# Designing a minibinder for a DUF1569 protein

The target is a DUF1569 domain-containing protein from Saprospiraceae.

Target sequence: MDKKLFLTSKFINLLQPLDPNSNGKWGLMNVHQMVEHLIESFKVANGNVIVNEIITPLEKLEKMQSFIRSEIPFKENTKNALMPDTPAPIINIDYLASLKNLQFEINEMYHFYDVNPNSKLRNPFFGDLDLSLNEALLFKHVTHHCKQFGITIIN

Starting binder: MARRRRRRRRRRAGENLTIEEIEEVLKEYMEELFETGDEEIYEELMKFLKAQMKNNGLITRQYLQYLMSMARLVYAAMKLMEEEEEEQ

This is the structural model for those sequences.
């Protein structure tokens, strides 16, 4: 699947008919809170949230970037697993506004790299990322939440 | 069950949090974490947040939630990658 086409178009279309108050298969977020969480995720990815520090030890960053490039998914919560997600605060006035905001922040990631093709943006866990790594990370992250909420992605 | 009365907290989206506000938010979101034994993630996150604030970093509720949510996913990925390396 084309990651850019999925992130900028297909994913938003899959979100539109969902009930914003529905819960996921695991975790504490409902659909609306998951969208708000992803808005922040893309703000980190596009530089609208400025990241100063990297949590991951320097010697582990290359391995973590290899994880992004791999097909290994983020681990799903199990029925015995820890509570993996905390509820995101809802800052938009309603679900439609949240979807418009998410669409904007996704497009801003691609716009940033269109204007600055050789630049990297900092992620607090994965270090400084070019477009390829940032896109792959966000695709893996979005895919994780699709599984969490029963959203089928056709490859 | 969600508690409506607890919404009397200052719900200031986009504003920076103090250390006390960060601890209060983490306590609210992490109450079940202590039952499951994942307090190590909490300690690592608090250490990071204190360091970022010393360097004039900005912490909002949205960013804090992003950090907490991603920390769980990243920690599991890091353990997986370490286990695969050891098996080689």
């Amino acid at each position: 699947m084309d990651k850019k086409l999925f992130l900028t178009s297909k994913f938003i279309n899959l979100l539109q008919p969902l009930d914003p108050n529905s819960n996921g298969k695991w975790g504490l977020m409902n659909v609306h809170q998951m969208v708000e969480h992803l808005i922040e995720s893309f703000k980190v990815a596009n530089g609208n949230v400025i990241v100063n520090e990297i949590i991951t030890p320097l010697e582990k960053l290359e391995k973590m970037q290899s994880f992004i490039r791999s097909e290994i998914p983020f681990k799903e919560n199990t029925k015995n697993a820890l509570m993996p997600d905390t509820p995101a605060p809802i800052i938009n006035i309603d679900y439609l506004a949240s979807l418009k905001n998410l669409q904007f922040e996704i497009n801003e990631m691609y716009h940033f790299y269109d204007v600055n093709p050789n630049s990297k943006l900092r992620n607090p866990f994965f270090g400084d990322l070019d477009l390829s790594l940032n896109e792959a990370l966000l695709f893996k992250h979005v895919t994780h939440h699709c599984k969490q909420f029963g959203i089928t992605i056709i490859n | 069950m969600a508690r409506r009365r607890r919404r009397r907290r200052r719900r200031r989206a986009g504003e920076n949090l103090t250390i006390e506000e960060i601890e209060e938010v983490l306590k609210e979101y992490m109450e079940e974490l202590f039952e499951t034994g994942d307090e190590e993630i909490y300690e690592e996150l608090m250490k990071f947040l204190k360091a970022q604030m010393k360097n004039n970093g900005l912490i909002t509720r949205q960013y804090l939630q992003y950090l907490m949510s991603m920390a769980r996913l990243v920690y599991a990925a890091m353990k997986l990658m370490e286990e695969e390396e050891e098996e080689q």

Every structure here is a prediction, and every effect on binding is computed from those structures rather than measured.

## Contacts across the binder's three helices

Q: In helix 2, binder Phe48 lies against target Glu53 and Ile55, while in helix 3, Ala76 touches target Lys75. What do F48L and A76M do?

A: The modelled interaction hardly changes, so the starting design remains the current lead. Both new residues keep the old partners, suggesting that these nonpolar swaps add little.

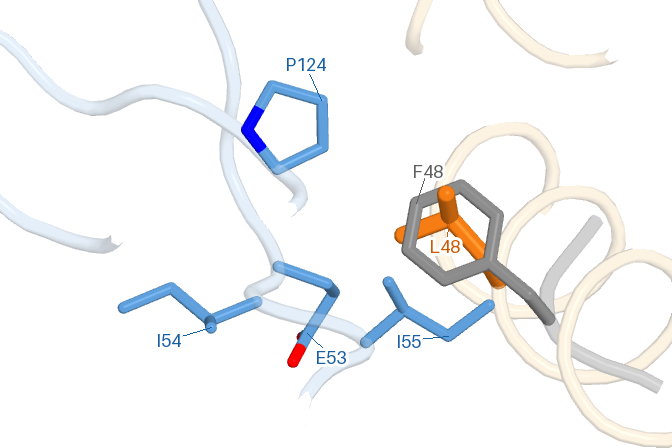
F48L beside target Glu53, Ile54, Ile55 and Pro124, with the old side chain gray, the new one orange and target residues blue. Here and below, any dashes link polar atoms that lie close in one sampled model; some don't hold up in repeat predictions, and the text doesn't count them.

Q: Binder Tyr29 rests on target Thr86, and Glu82 forms a salt bridge with target Lys60. How does the design fare with Y29D and E82Q?

A: It is about as likely to bind, by the model, and neither mutation is kept. Asp29 hydrogen-bonds to Thr86, while Gln82 has no lasting partner. The salt bridge seems dispensable, unless the new bond offsets its loss.

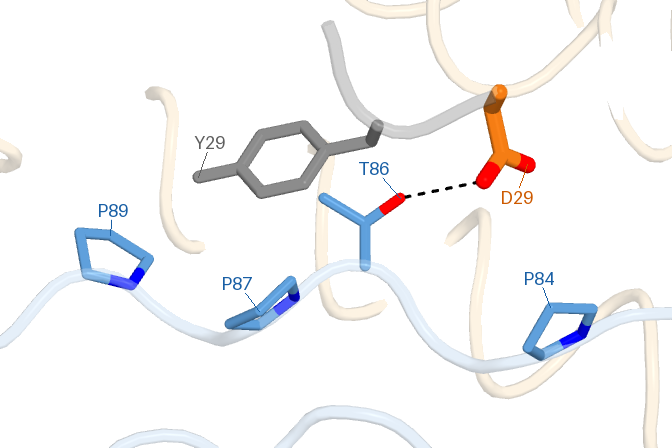
Y29D near target Pro84, Thr86, Pro87 and Pro89.

Q: Binder Ser69 hydrogen-bonds to target Asp85, and Glu85 pairs with target Lys63. What follows from S69M and E85W?

A: Predicted binding holds level, and the lead stands. Met69 meets target Met29 and His37, and Trp85 lies against Lys63. The added packing may just repay the lost polar bonds.

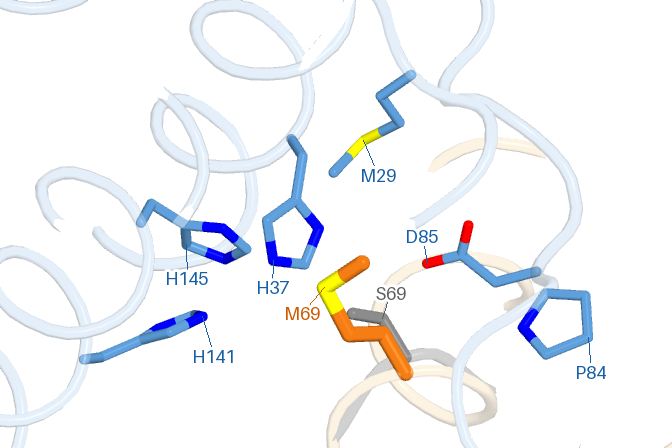
S69M among target Met29, His37, Pro84, Asp85, His141 and His145.

Q: Binder Glu44 has no steady target contact, and Phe48 sits on target Glu53 and Ile55. What about E44A with F48Y?

A: The modelled interaction gets stronger, and this becomes the current lead. Ala44 only grazes Ile55, but Tyr48 adds target Ile54 and Pro124 to the old partners. Binder Ala51 now meets Glu53, and Gln52 gains hydrogen bonds to the target backbone at Ile50 and Asn52. Helix 2 probably sits better against this loop, though neither mutation is tested alone.

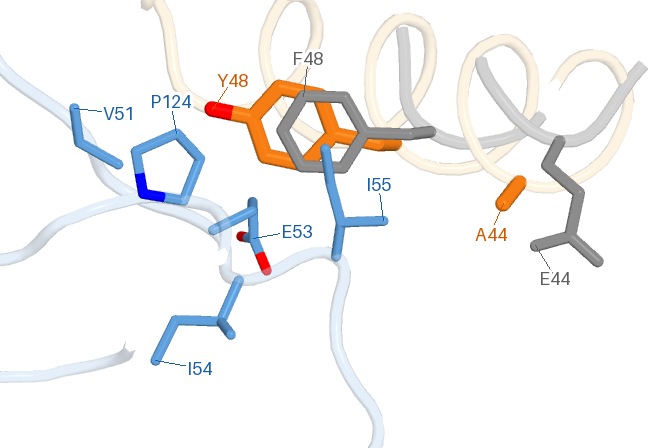
F48Y and E44A with target Val51, Glu53, Ile54, Ile55 and Pro124.

Q: Binder Ala77 touches target Phe67, and Glu84 brushes target Ile72. Where do A77G and E84V leave the design?

A: It is less likely to bind, by the model, so both are dropped. Gly77 scarcely reaches Phe67, Val84 has no steady partner, and binder Glu82 loses its salt bridge. Glycine removes packing and tends to loosen helices, which may explain the decline.

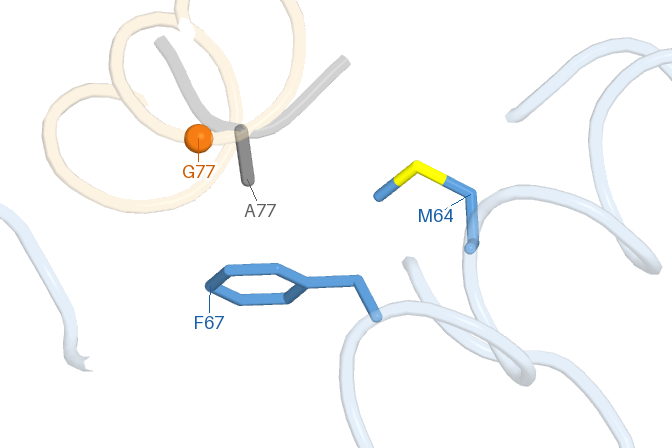
A77G beside target Met64 and Phe67.

## The fringes of the interface

Q: Binder loop residue Glu35 just reaches target Asn80, while Met68 in helix 3 holds no target contact. Do E35I and M68L make a difference?

A: Hardly any in the prediction, and the lead is unchanged. Ile35 settles on target Leu82 and Leu68 skims target Thr86, contacts that are perhaps too peripheral to matter.

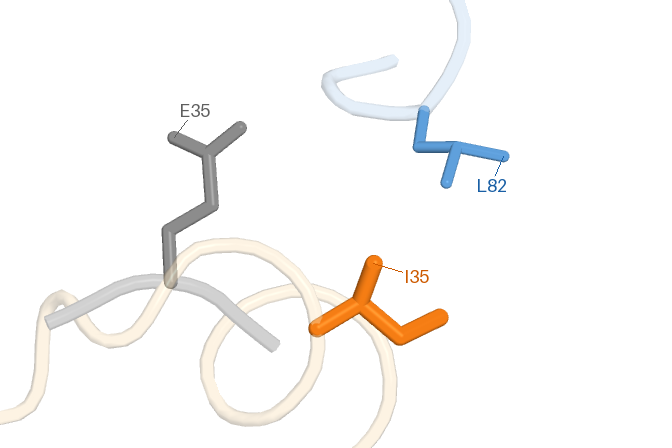
E35I near target Leu82, with the old binder overlaid on the new pose.

Q: Binder Glu15 sits in a loop without a target partner, and Ala71 contacts target Phe125. What comes of E15L and A71E?

A: The modelled interaction stays much the same, so neither is adopted. Leu15 finds no partner either. Glu71 keeps Phe125 and reaches target Met83, hydrogen-bonding to its backbone, while binder Tyr48 loses target Pro124. Gains and losses may cancel.

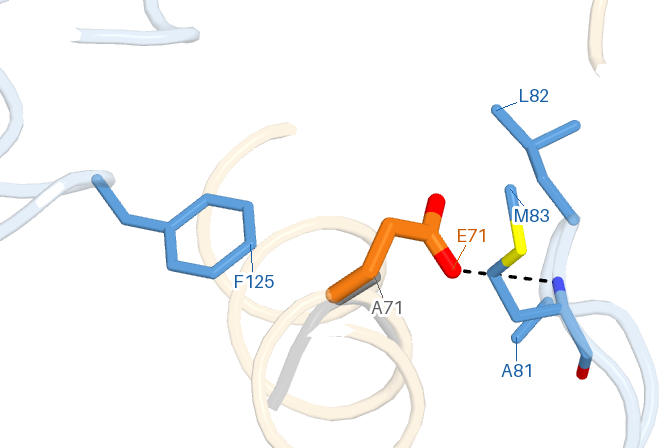
A71E with target Ala81, Leu82, Met83 and Phe125.

Q: Binder Leu33, in helix 1, leans on target Leu82, and Glu15 is unpaired. What happens with E15N and L33G?

A: By the model, binding is about equally likely, and the lead stays. Neither new residue holds a target contact, so the packing on Leu82 appears to contribute little.

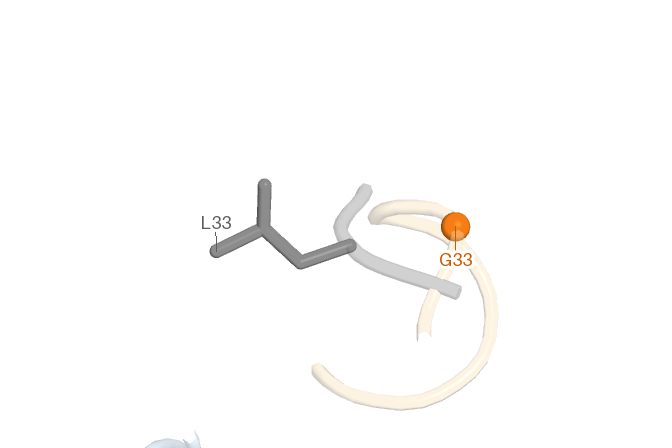
L33G, with the old binder overlaid on the new pose and no target residue close enough to draw.

## The faces of helices 2 and 3

Q: In the current lead, binder Tyr29 touches target Pro84. Binder Tyr66 nestles among target Glu40, Ser41, Val44 and Pro124 and hydrogen-bonds to Asn123. How do Y29L and Y66N fare?

A: The modelled interaction gets weaker, and the pair is discarded. The pose shifts, and Leu29 meets target Met83. Asn66 hydrogen-bonds to target His37 but keeps only Glu40 of the old partners. Since position 29 tolerated aspartate, losing the ring at 66 is the likelier cause.

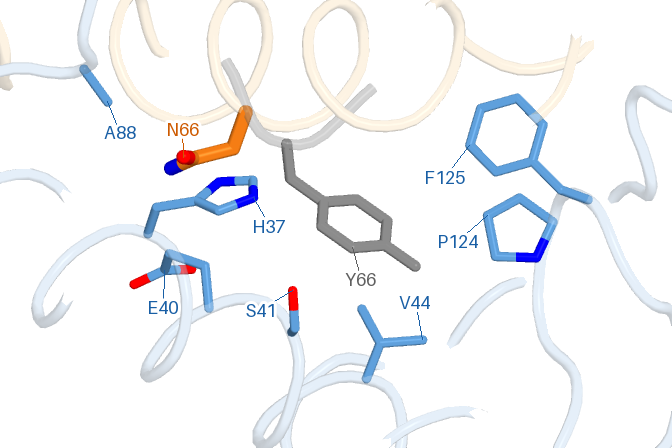
Y66N amid target His37, Glu40, Ser41, Val44, Ala88, Pro124 and Phe125.

Q: Binder Tyr48 spans target Glu53, Ile54, Ile55 and Pro124, and Arg61 lies on target Pro89. What is the effect of Y48I and R61V?

A: Binding becomes less likely in the model, so the lead is retained. Val61 still touches Pro89, but Ile48 reaches only Glu53 and Ile55, and binder Gln52 loses its bond to target Asn52. Tyrosine's longer reach seems useful, although R61V may share the blame.

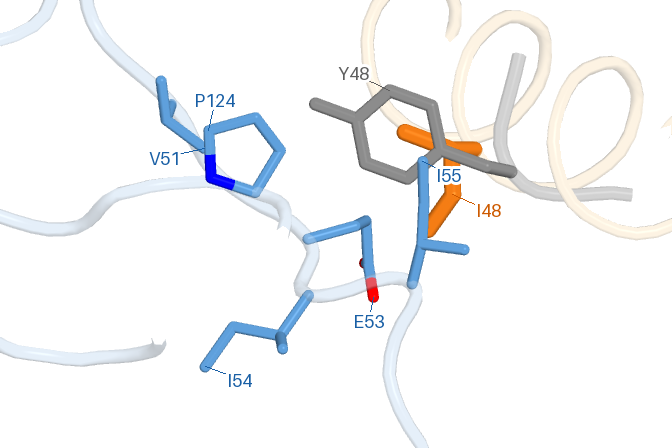
Y48I facing target Val51, Glu53, Ile54, Ile55 and Pro124.

Q: Binder Gln52 hydrogen-bonds to the target backbone at Ile50, Asn52 and Glu53, while Met70 contacts target Phe125 and His141. What do Q52Y and M70H bring?

A: The predicted interaction is essentially unchanged, and neither is carried forward. His70 keeps both partners. Tyr52 loses its hold on the loop, and binder Ala51 and Asn55 let go of Glu53. The contacts do not explain why this costs so little.

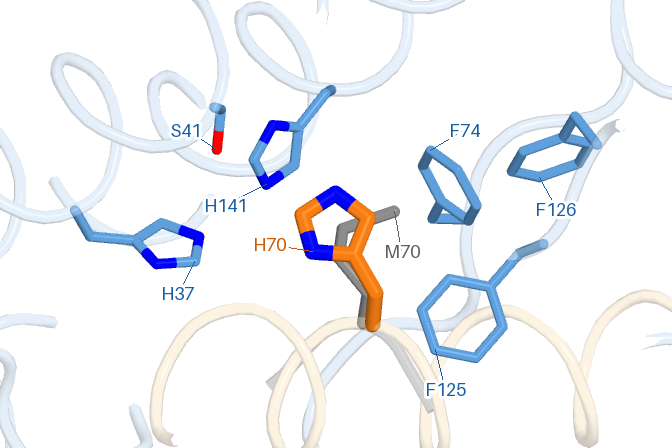
M70H surrounded by target His37, Ser41, Phe74, Phe125, Phe126 and His141.

Q: Binder Leu73 sits against target Phe74 and His144, and Glu82 pairs with target Lys60. What results from L73V and E82L?

A: The modelled interaction weakens, and both are set aside. Val73 keeps Phe74 but misses His144, and Leu82 hardly meets Lys60. Losing that salt bridge was tolerated with E82Q, so the shorter side chain at 73 is the stronger suspect.

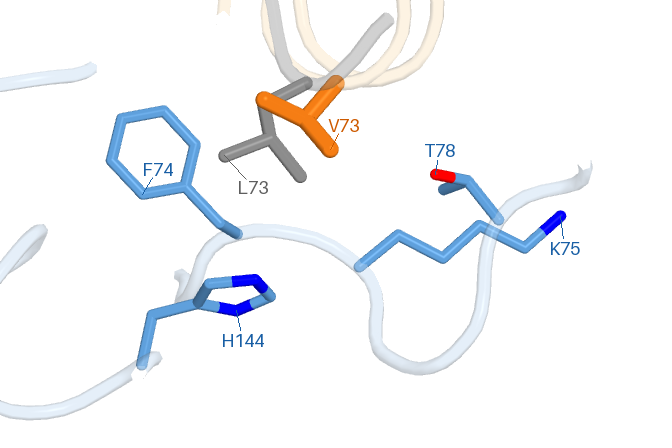
L73V near target Phe74, Lys75, Thr78 and His144.

Q: With binder Glu35 skimming target Asn80 and Leu73 on target Phe74 and His144, what do E35A and L73H do?

A: This design is less likely to bind, by the model, and the lead holds. Ala35 has no partner. His73 keeps both contacts, though binder Met81 trades target Phe67 for Met64. Taken with the valine round, this suggests that the site prefers leucine's combination of length and nonpolar character.

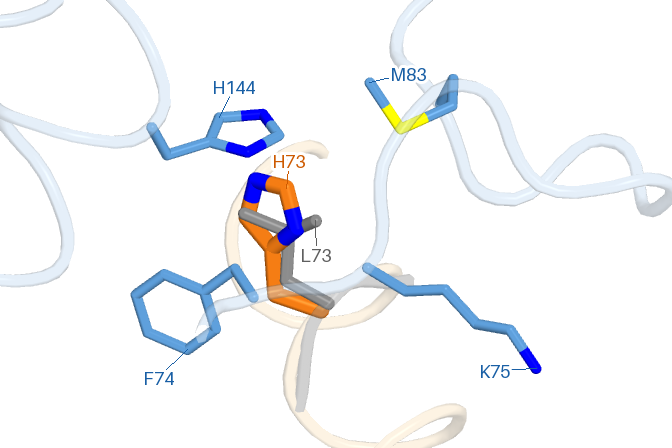
L73H beside target Phe74, Lys75, Met83 and His144.

Q: Binder Gln52 bonds to the backbone of the target's Ile50–Glu53 loop, and Ala77 touches target Phe67. How do Q52E and A77Q play out?

A: The model finds this design more likely to bind, and it takes over as the current lead. Glu52 lies against target Val51 and Asn52, hydrogen-bonding to the Asn52 side chain and the backbone of Asn52 and Glu53. Gln77 stays on Phe67, and binder Met81 adds target Met64. Glutamate is a good acceptor for the loop's amide groups, and glutamine offers Phe67 more surface, so either could be responsible.

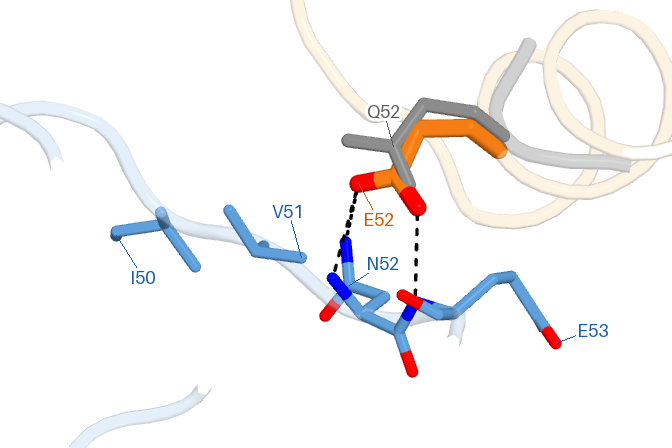
Q52E against target Ile50, Val51, Asn52 and Glu53.

Q: Binder Ala71 touches target Phe125, and Val74 meets both Phe125 and Phe126. What follows A71L and V74D?

A: A weaker modelled interaction, so neither is kept. Leu71 adds target Ile55 and Met83. Asp74 hydrogen-bonds to target Thr56 and keeps Phe125 but loses Phe126. Position 71 accepted a larger residue earlier, so the likely cost is placing a charge against aromatic rings.

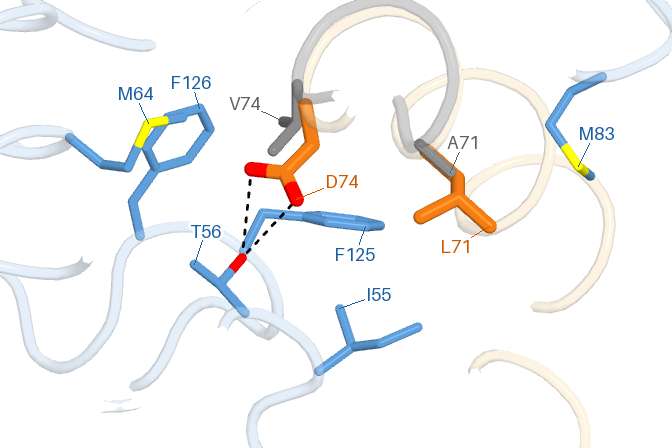
V74D and A71L with target Ile55, Thr56, Met64, Met83, Phe125 and Phe126.

Q: Binder Gln62 contacts target Glu40, Pro89 and Ile91, and Met81 covers target Lys63, Met64 and Phe67. What about Q62S with M81L?

A: The model sees little difference, and the lead stays in place. Ser62 keeps only Glu40 and Leu81 only Lys63, while binder Ala13 picks up Pro89. The lost contacts seem to bear little load.

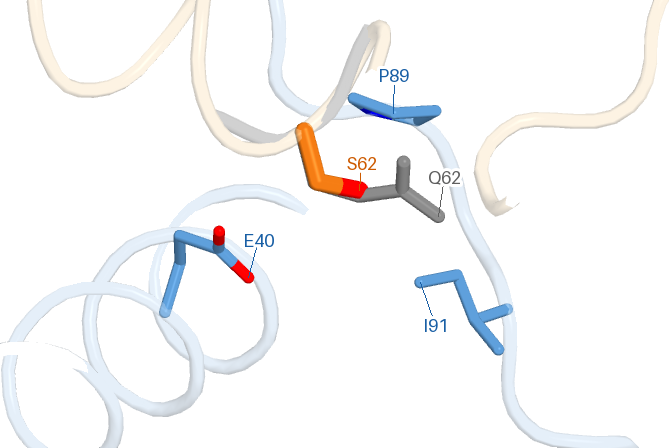
Q62S near target Glu40, Pro89 and Ile91.

## What the target wants from a binder

The best design carries E44A, F48Y, Q52E and A77Q. By the model, it is far more likely to bind than the starting design, and its interface is predicted with confidence.

Final binder: MARRRRRRRRRRAGENLTIEEIEEVLKEYMEELFETGDEEIYEALMKYLKAEMKNNGLITRQYLQYLMSMARLVYAQMKLMEEEEEEQ

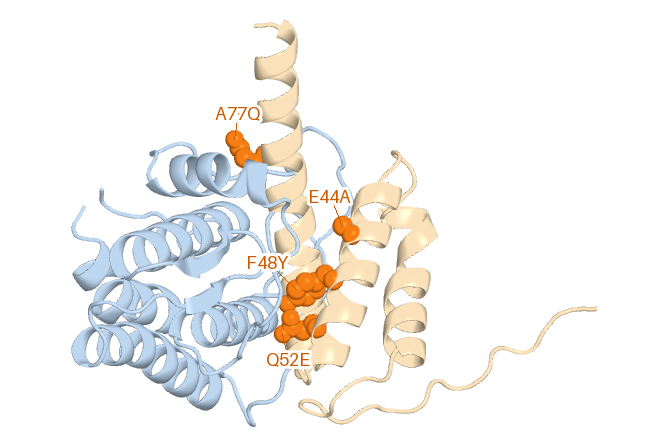
The final complex, with the target pale blue, the binder pale orange and side chains that differ from the start shown as orange spheres.

Because mutations came in pairs, each position's role is an inference. Along binder helix 3, the predictions favor Tyr66 between target Val44 and Pro124, Leu73 against target Phe74 and His144, and a nonpolar residue such as Val74 on target Phe125 and Phe126. Glutamine at binder position 77 suits target Phe67. Binder Tyr63, Gln65 and Leu67 also make close contacts, but remain untested.

On helix 2, the predictions favor tyrosine's reach at 48, paired with Ala44, and a hydrogen-bond acceptor such as Glu52 facing the target loop around Asn52. They argue against shrinking binder positions 48, 66 or 73, and against histidine at 73, aspartate at 74 or glycine at 77. Extra contacts at the fringes bring no clear predicted gain.